Mutating an antibody Fv against a Bacillota helix-turn-helix protein

The target is a helix-turn-helix protein from Bacillota: MYCYPRLRDLREDQDMTQAEVGCLLGTTQQQYYKYEKGIQEIPAHHLIVLADYYHVTVDYLLGRDTKNL

The starting Fv, numbered sequentially along each chain, is: VH: EVQLVESGGGLVKPGGSLKLSCAASGFSFSDFLMSWVRQTPEKRLEWVATILRSPTKKYYPDSVKGRFTISRDNAKNSLYLQMSSLRSEDTAMYYCARGGDDDSDGGYTFYWGQGTSVTVSS VL: EIVLTQSPALMAASPGEKVTITCSVSLSVSTYTLFWYQQKSETSPKPWIYGASNLASGVPVRFSGSGSGTSYSLTISSMEAEDAATYYCQQLELFQMTFGGGTKLEIK

Predicted complex (target, then binder):
């Protein structure tokens, strides 16, 4: 349903489990799995936490930072 | 059965050093984040350090940053806390804690060991 | 930056009484990040309630948890002698654990 292609890449680049990212966000591994697979929409406050943690922009997380706007 | 057994506590003078160990069994140690938490004589619980399954990812509160180092040896199922420049306020019972199992308990409930006592006194 | 304030710090209850312990959080948090631990004398804290309202394994059904945002509570519907303990709330955010000061519950 949703497409968040950078979530998996960033997590794997940091050598983190889905459970560890869930812990970072204050949610379950199963809930984070749903974000990563696009089964459920990720809320903005979780995007902000991930952007800050990975030192990237929210646009990068959403795959928007390569757009010519 | 999850088991966490801490050791290495003792009496040490201010400015001294200790290394705490935690032997883990009953679960796949390398799959879990691990923490140290301490309980002061006043019964306050204080977070001390967290290490992710990747041993280079470590987090500390300001109160211990620069003085304490968390580490793990996944091959030995062991967690460590190297403490240096110890102060009287570091006197506490130190607990090893495993992060929650996301398969069955719905979150990040930590499972605590029995603790090892550290006393910093002249 | 998040501060957890438990109330009361100390209380006593007779067998059969309803007990409510509160945990106030300085900023609104997700219920998933709020936990309760029970600690009896000379033992380590035990997981008691996770995600604000879910009982940990082996916890009697007379316990319940509730709350959202900045206000959370642990309730015992009918006090039993074995429930005498210290209860701590905890918040987990960004791999950092923050604890309340504890509520010591005694049996009358």
């Amino acid at each position: 349903m949703y497409c968040y292609p950078r979530l998996r890449d960033l997590r794997e680049d940091q050598d983190m489990t889905q459970a560890e990212v869930g812990c970072l966000l204050g949610t379950t591994q199963q809930q984070y799995y749903k974000y990563e697979k696009g089964i459920q929409e990720i809320p903005a406050h979780h995007l902000i936490v991930l952007a800050d943690y990975y030192h990237v922009t929210v646009d990068y997380l959403l795959g928007r930072d390569t757009k010519n706007l | 059965e999850v088991q966490l057994v801490e050791s290495g506590g003792g009496l040490v003078k201010p400015g001294g050093s200790l290394k705490l160990s935690c032997a883990a069994s009953g679960f796949s140690f390398s799959d879990f984040l691990m923490s140290w938490v301490r309980q002061t004589p006043e019964k306050r619980l204080e977070w001390v350090a967290t290490i992710l399954r990747s041993p280079t990812k470590k987090y500390y509160p300001d109160s211990v940053k620069g003085r304490f180092t968390i580490s793990r040896d996944n091959a030995k199922n062991s967690l460590y806390l190297q403490m240096s420049s110890l102060r009287s306020e570091d006197t506490a019972m130190y607990y090893c804690a495993r992060g929650g199992d996301d398969d069955s308990d719905g979150g990040y409930t930590f499972y605590w060991g029995q603790g090892t006592s550290v006393t910093v006194s002249s | 930056e998040i501060v957890l304030t438990q109330s009361p710090a100390l209380m006593a209850a007779s067998p059969g009484e309803k007990v409510t312990i509160t945990c106030s959080v300085s900023l609104s948090v997700s219920t998933y990040t709020l936990f309760w631990y029970q600690q009896k004398s000379e033992t380590s804290p035990k997981p008691w309630i996770y995600g604000a309202s879910n009982l940990a394994s082996g916890v009697p059904v007379r316990f319940s948890g509730s709350g959202s945002g900045t206000s959370y509570s642990l309730t015992i519907s009918s006090m039993e002698a074995e429930d005498a303990a210290t209860y701590y709330c905890q918040q987990l955010e960004l791999f950092q654990m923050t604890f309340g000061g504890g509520t010591k519950l005694e049996i009358k």

All structures and binding effects here are computed rather than measured, and they may be mistaken.

Round 1. How does VH Ser54Asp alter the way the binder recognises the target?

Result: Predicted recognition worsens, and the starting design remains the incumbent. The CDR-H2 serine rests against target Asp15, whereas the variant cannot be placed reliably. Repulsion between neighbouring carboxylates is a plausible cause.

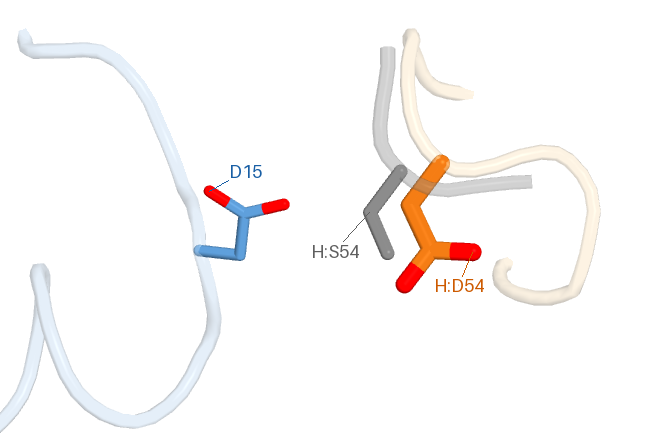
VH Ser54Asp beside target Asp15, with the old side chain gray, the new one orange and the target residue blue. These views use one predicted model apiece and draw its polar contacts as dashes; some don't hold up in repeat predictions, and the text doesn't count them.

Round 2. What should we expect of VL Thr33Ser relative to the incumbent?

Result: Binding is likely improved, and the mutation is kept. The CDR-L1 threonine lies against target Gly26, while serine hydrogen-bonds to that glycine's backbone, as VL Ser30 now does too. Dropping the methyl group may let the loop approach more favorably. Meanwhile, VH Tyr108 meets target Ala19 and loses its hydrogen bonds to the target backbone at Gly22 and Thr27.

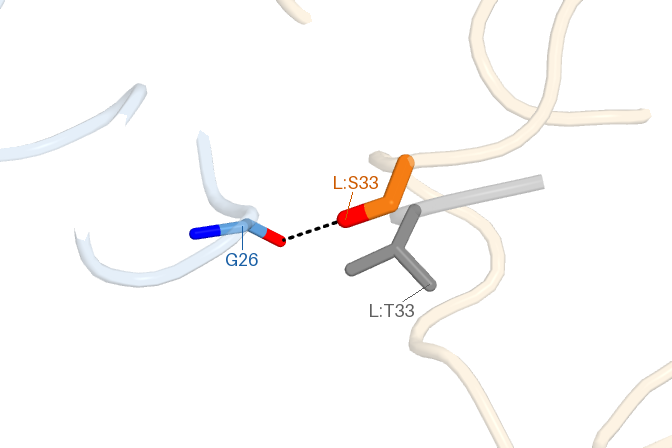
VL Thr33Ser beside target Gly26.

Round 3. Is VL Leu92Glu better, worse or the same for binding?

Result: Far worse, by prediction. This CDR-L3 leucine sits against target Cys23, and with glutamate no dependable binding arrangement emerges. Pressing a charge onto a largely nonpolar side chain is probably costly.

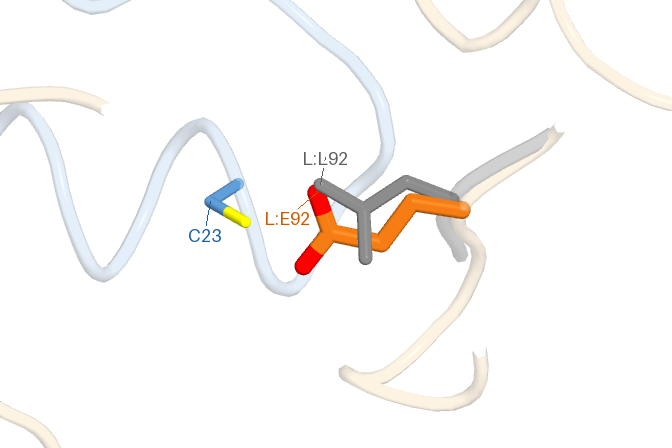
VL Leu92Glu overlaid on the incumbent's pose, with target Cys23.

Round 4. What does VH Asp31Gln/VL Phe95Lys do to binding?

Result: It greatly weakens predicted binding and leaves the pose uncertain. VH Asp31 in CDR-H1 only grazes target Thr17, but VL Phe95 in CDR-L3 covers target Met16, Glu20, Cys23, Leu24 and Tyr53. Lysine on that mostly hydrophobic patch is the likelier culprit, although this round cannot separate the mutations.

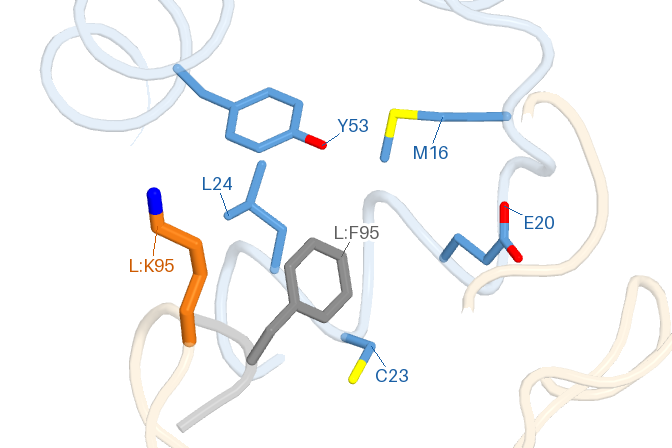
VL Phe95Lys overlaid on the incumbent's pose, with target Met16, Glu20, Cys23, Leu24 and Tyr53.

Round 5. How does recognition respond to VL Leu92Asn?

Result: It is predicted to worsen. Replacing the leucine against target Cys23 again leaves no trustworthy pose. Asparagine is neutral and about leucine's size, which suggests that polarity itself hurts here, though less than glutamate's charge.

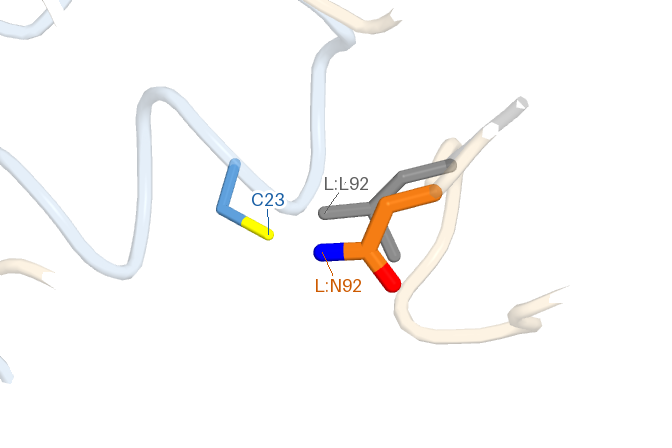
VL Leu92Asn beside target Cys23.

Round 6. How should VL Phe95Asn compare with the incumbent?

Result: Binding is expected to be severely impaired. The ring spanning the patch around target Leu24 is gone, and the binder's placement becomes doubtful. A small polar amide apparently cannot replace that hydrophobic cover.

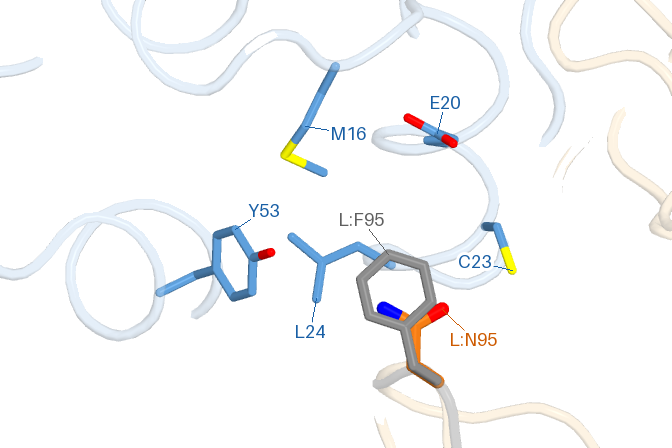
VL Phe95Asn overlaid on the incumbent's pose, with target Met16, Glu20, Cys23, Leu24 and Tyr53.

Round 7. Is VH Tyr108His better, worse or the same?

Result: About the same in predicted binding, so the incumbent stays. The CDR-H3 tyrosine touches target Ala19 and Cys23 and hydrogen-bonds to the alanine's backbone. Histidine makes no lasting contact, so those interactions seem dispensable.

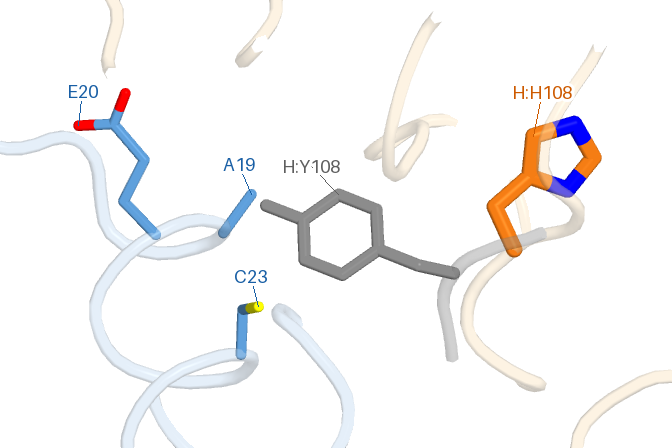
VH Tyr108His with target Ala19, Glu20 and Cys23.

Round 8. What happens to binding with VH Leu33Val/Arg53Lys?

Result: Computed binding weakens sharply, with no reliable pose. VH Leu33 in CDR-H1 contacts target Glu20 and Cys23. VH Arg53 in CDR-H2 lies along target Thr17 and Glu20, hydrogen-bonding to the latter through its own backbone. Valine stays hydrophobic and lysine stays positive, so reach and shape may matter, but we cannot blame either alone.

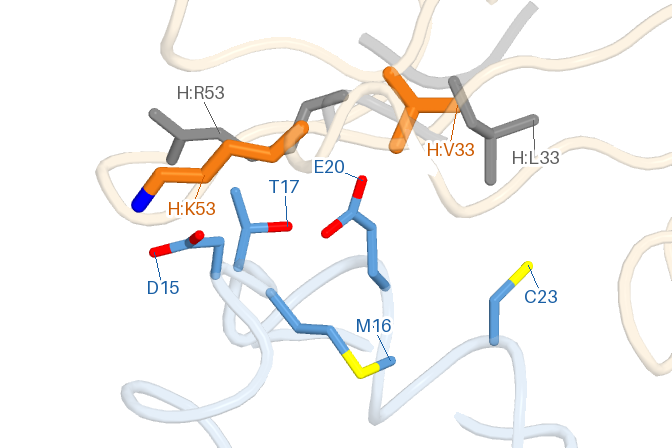
VH Leu33Val/Arg53Lys with target Asp15, Met16, Thr17, Glu20 and Cys23.

Round 9. How does VH Gly100Pro affect recognition?

Result: Modelled recognition improves, giving a new incumbent. The CDR-H3 glycine has no persistent contact, whereas proline settles against target Cys23. Its ring adds nonpolar surface and may stiffen the loop. The gain comes even though VH Tyr108 stops packing against target Ala19 and VL Ser33 loses its hydrogen bond to target Gly26.

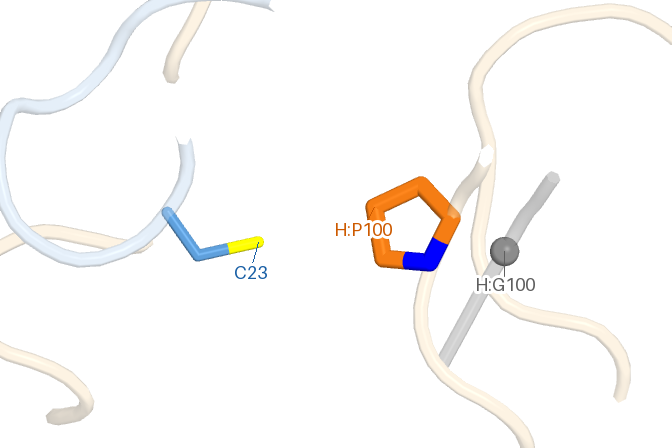
VH Gly100Pro beside target Cys23.

Round 10. What is the expected outcome of VL Tyr32Asp?

Result: Binding is likely improved, and aspartate is carried forward. Both residues contact target Thr27 and Thr28 from CDR-L1, but aspartate adds a hydrogen bond to Thr27, plausibly suiting this polar loop better. The backbones of VL Leu94 and Phe95 also gain hydrogen bonds with the backbone of target Cys23, while VL Ser30 loses its bond to target Gly26.

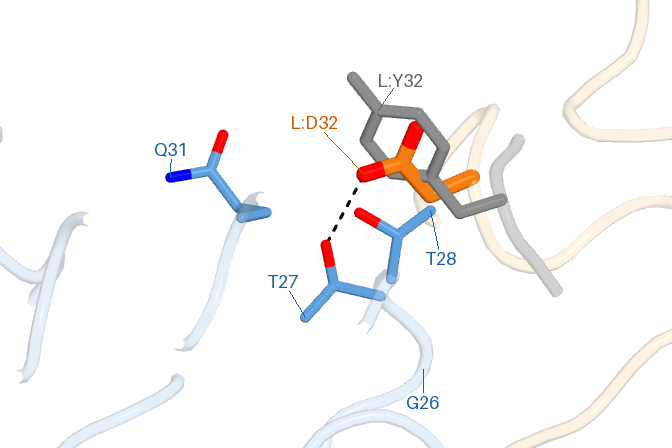
VL Tyr32Asp with target Gly26, Thr27, Thr28 and Gln31.

Round 11. Does VL Glu93Tyr/Phe95Leu bind better than the incumbent, worse or the same?

Result: Better, by prediction, and both CDR-L3 mutations are kept. VL Glu93 touches target Gly26, while the tyrosine meets target Leu25. VL Leu95 gives up the ring's contacts with target Met16 and Glu20 but retains Cys23, Leu24, Tyr53 and the backbone hydrogen bond. Between them, VL Leu94 reaches target Val49 and loses its backbone bond with target Cys23. The loop may fit this hydrophobic surface better, but the credit belongs to the pair.

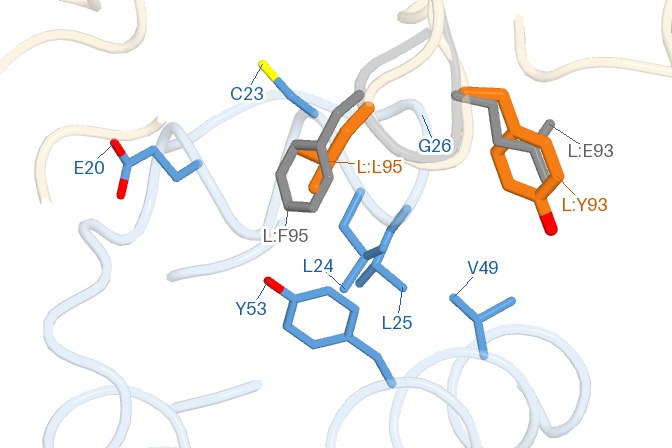
VL Glu93Tyr/Phe95Leu with target residues including Cys23, Leu24, Leu25, Val49 and Tyr53.

Round 12. What does VH Lys57His/Tyr108Asp do to binding?

Result: Predicted binding holds roughly steady, and the incumbent stays. In CDR-H2, histidine still touches target Gln14 but lacks lysine's hydrogen bond to it and its contact with target Met16. Aspartate abandons tyrosine's contacts with target Thr28 and Gln29. New interactions may compensate: VH Ser54 meets target Asp15, and VH Asp102 hydrogen-bonds to the backbone of target Ala19.

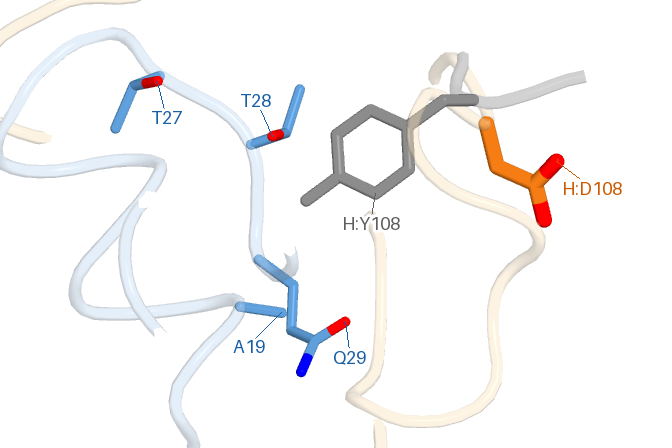
VH Tyr108Asp with target Ala19, Thr27, Thr28 and Gln29.

Round 13. How does recognition fare with VH Tyr108Phe?

Result: Predicted recognition is essentially unchanged, so tyrosine stays. Without the hydroxyl, the hydrogen bond to the backbone of target Gln29 disappears, but the ring still meets target Thr28 and Gln29 and adds Cys23. VL Leu95 slips off target Tyr53. Again, VH position 108 looks tolerant.

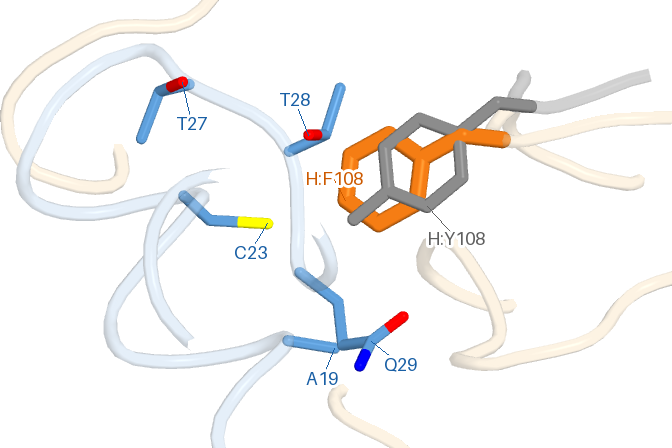
VH Tyr108Phe with target Ala19, Cys23, Thr27, Thr28 and Gln29.

Round 14. Where should VL Asp32Tyr/Leu92Arg stand relative to the incumbent?

Result: Binding is expected to be greatly impaired. Tyrosine touches target Thr27 and Thr28 without aspartate's hydrogen bond, and arginine only brushes target Cys23, where leucine packs. VH Tyr108 also loses its hold on target Gln29. Both mutations may contribute, since one reverses an earlier gain and the other again puts charge at VL position 92.

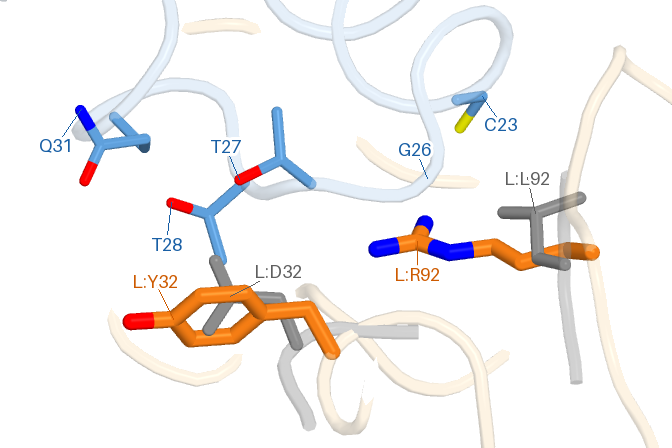
VL Asp32Tyr/Leu92Arg with target Cys23, Gly26, Thr27, Thr28 and Gln31.

Round 15. Is VH Lys57Arg/VL Leu94Ile better, worse or the same?

Result: Worse in computed binding, so neither mutation is kept. Arginine preserves the hydrogen bond to target Gln14 but loses target Met16. Isoleucine preserves a backbone bond with target Leu24 but loses target Val49. Reduced nonpolar packing at either site could explain the decline.

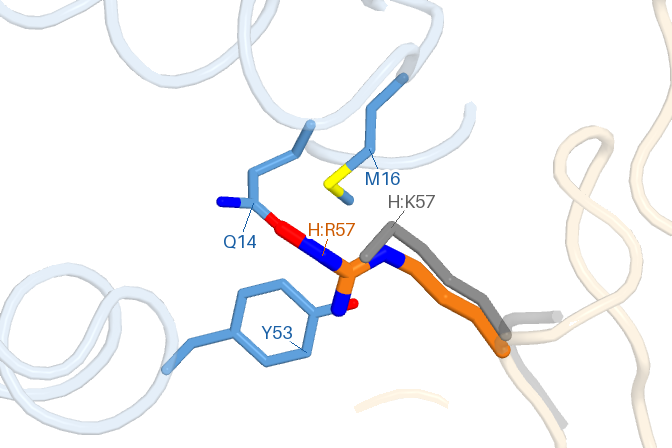
VH Lys57Arg with target Gln14, Met16 and Tyr53.

The best design overall carries VH Gly100Pro and VL Tyr32Asp/Thr33Ser/Glu93Tyr/Phe95Leu. It is predicted to bind far better than the start, with a confidently modelled interface: VH: EVQLVESGGGLVKPGGSLKLSCAASGFSFSDFLMSWVRQTPEKRLEWVATILRSPTKKYYPDSVKGRFTISRDNAKNSLYLQMSSLRSEDTAMYYCARGPDDDSDGGYTFYWGQGTSVTVSS VL: EIVLTQSPALMAASPGEKVTITCSVSLSVSTDSLFWYQQKSETSPKPWIYGASNLASGVPVRFSGSGSGTSYSLTISSMEAEDAATYYCQQLYLLQMTFGGGTKLEIK

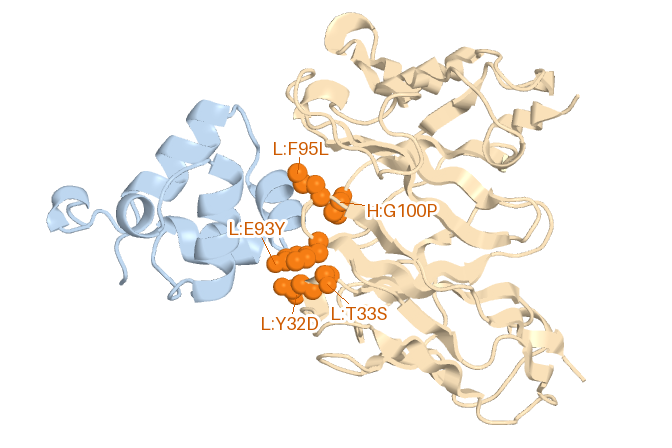
The final complex, with the target pale blue, the binder pale orange and the mutated side chains as orange spheres.

So what does this target want? The predictions favor nonpolar cover around target Cys23 and its neighbours: leucine at VL 92, proline at VH 100 and a hydrophobic residue at VL 95, with leucine there faring best when paired with VL Tyr93. Along the target loop from Gly26 to Thr28, they favor small polar partners, aspartate at VL 32 and serine at VL 33.

They also favor retaining VH Leu33 and Arg53 near target Glu20, and VL Leu94 against target Val49, although that evidence comes from paired mutations. VH 108 accepts varied side chains despite its visible contacts. What the predictions discourage is a polar or charged side chain at VL 92 or 95, and an aspartate at VH 54 beside target Asp15.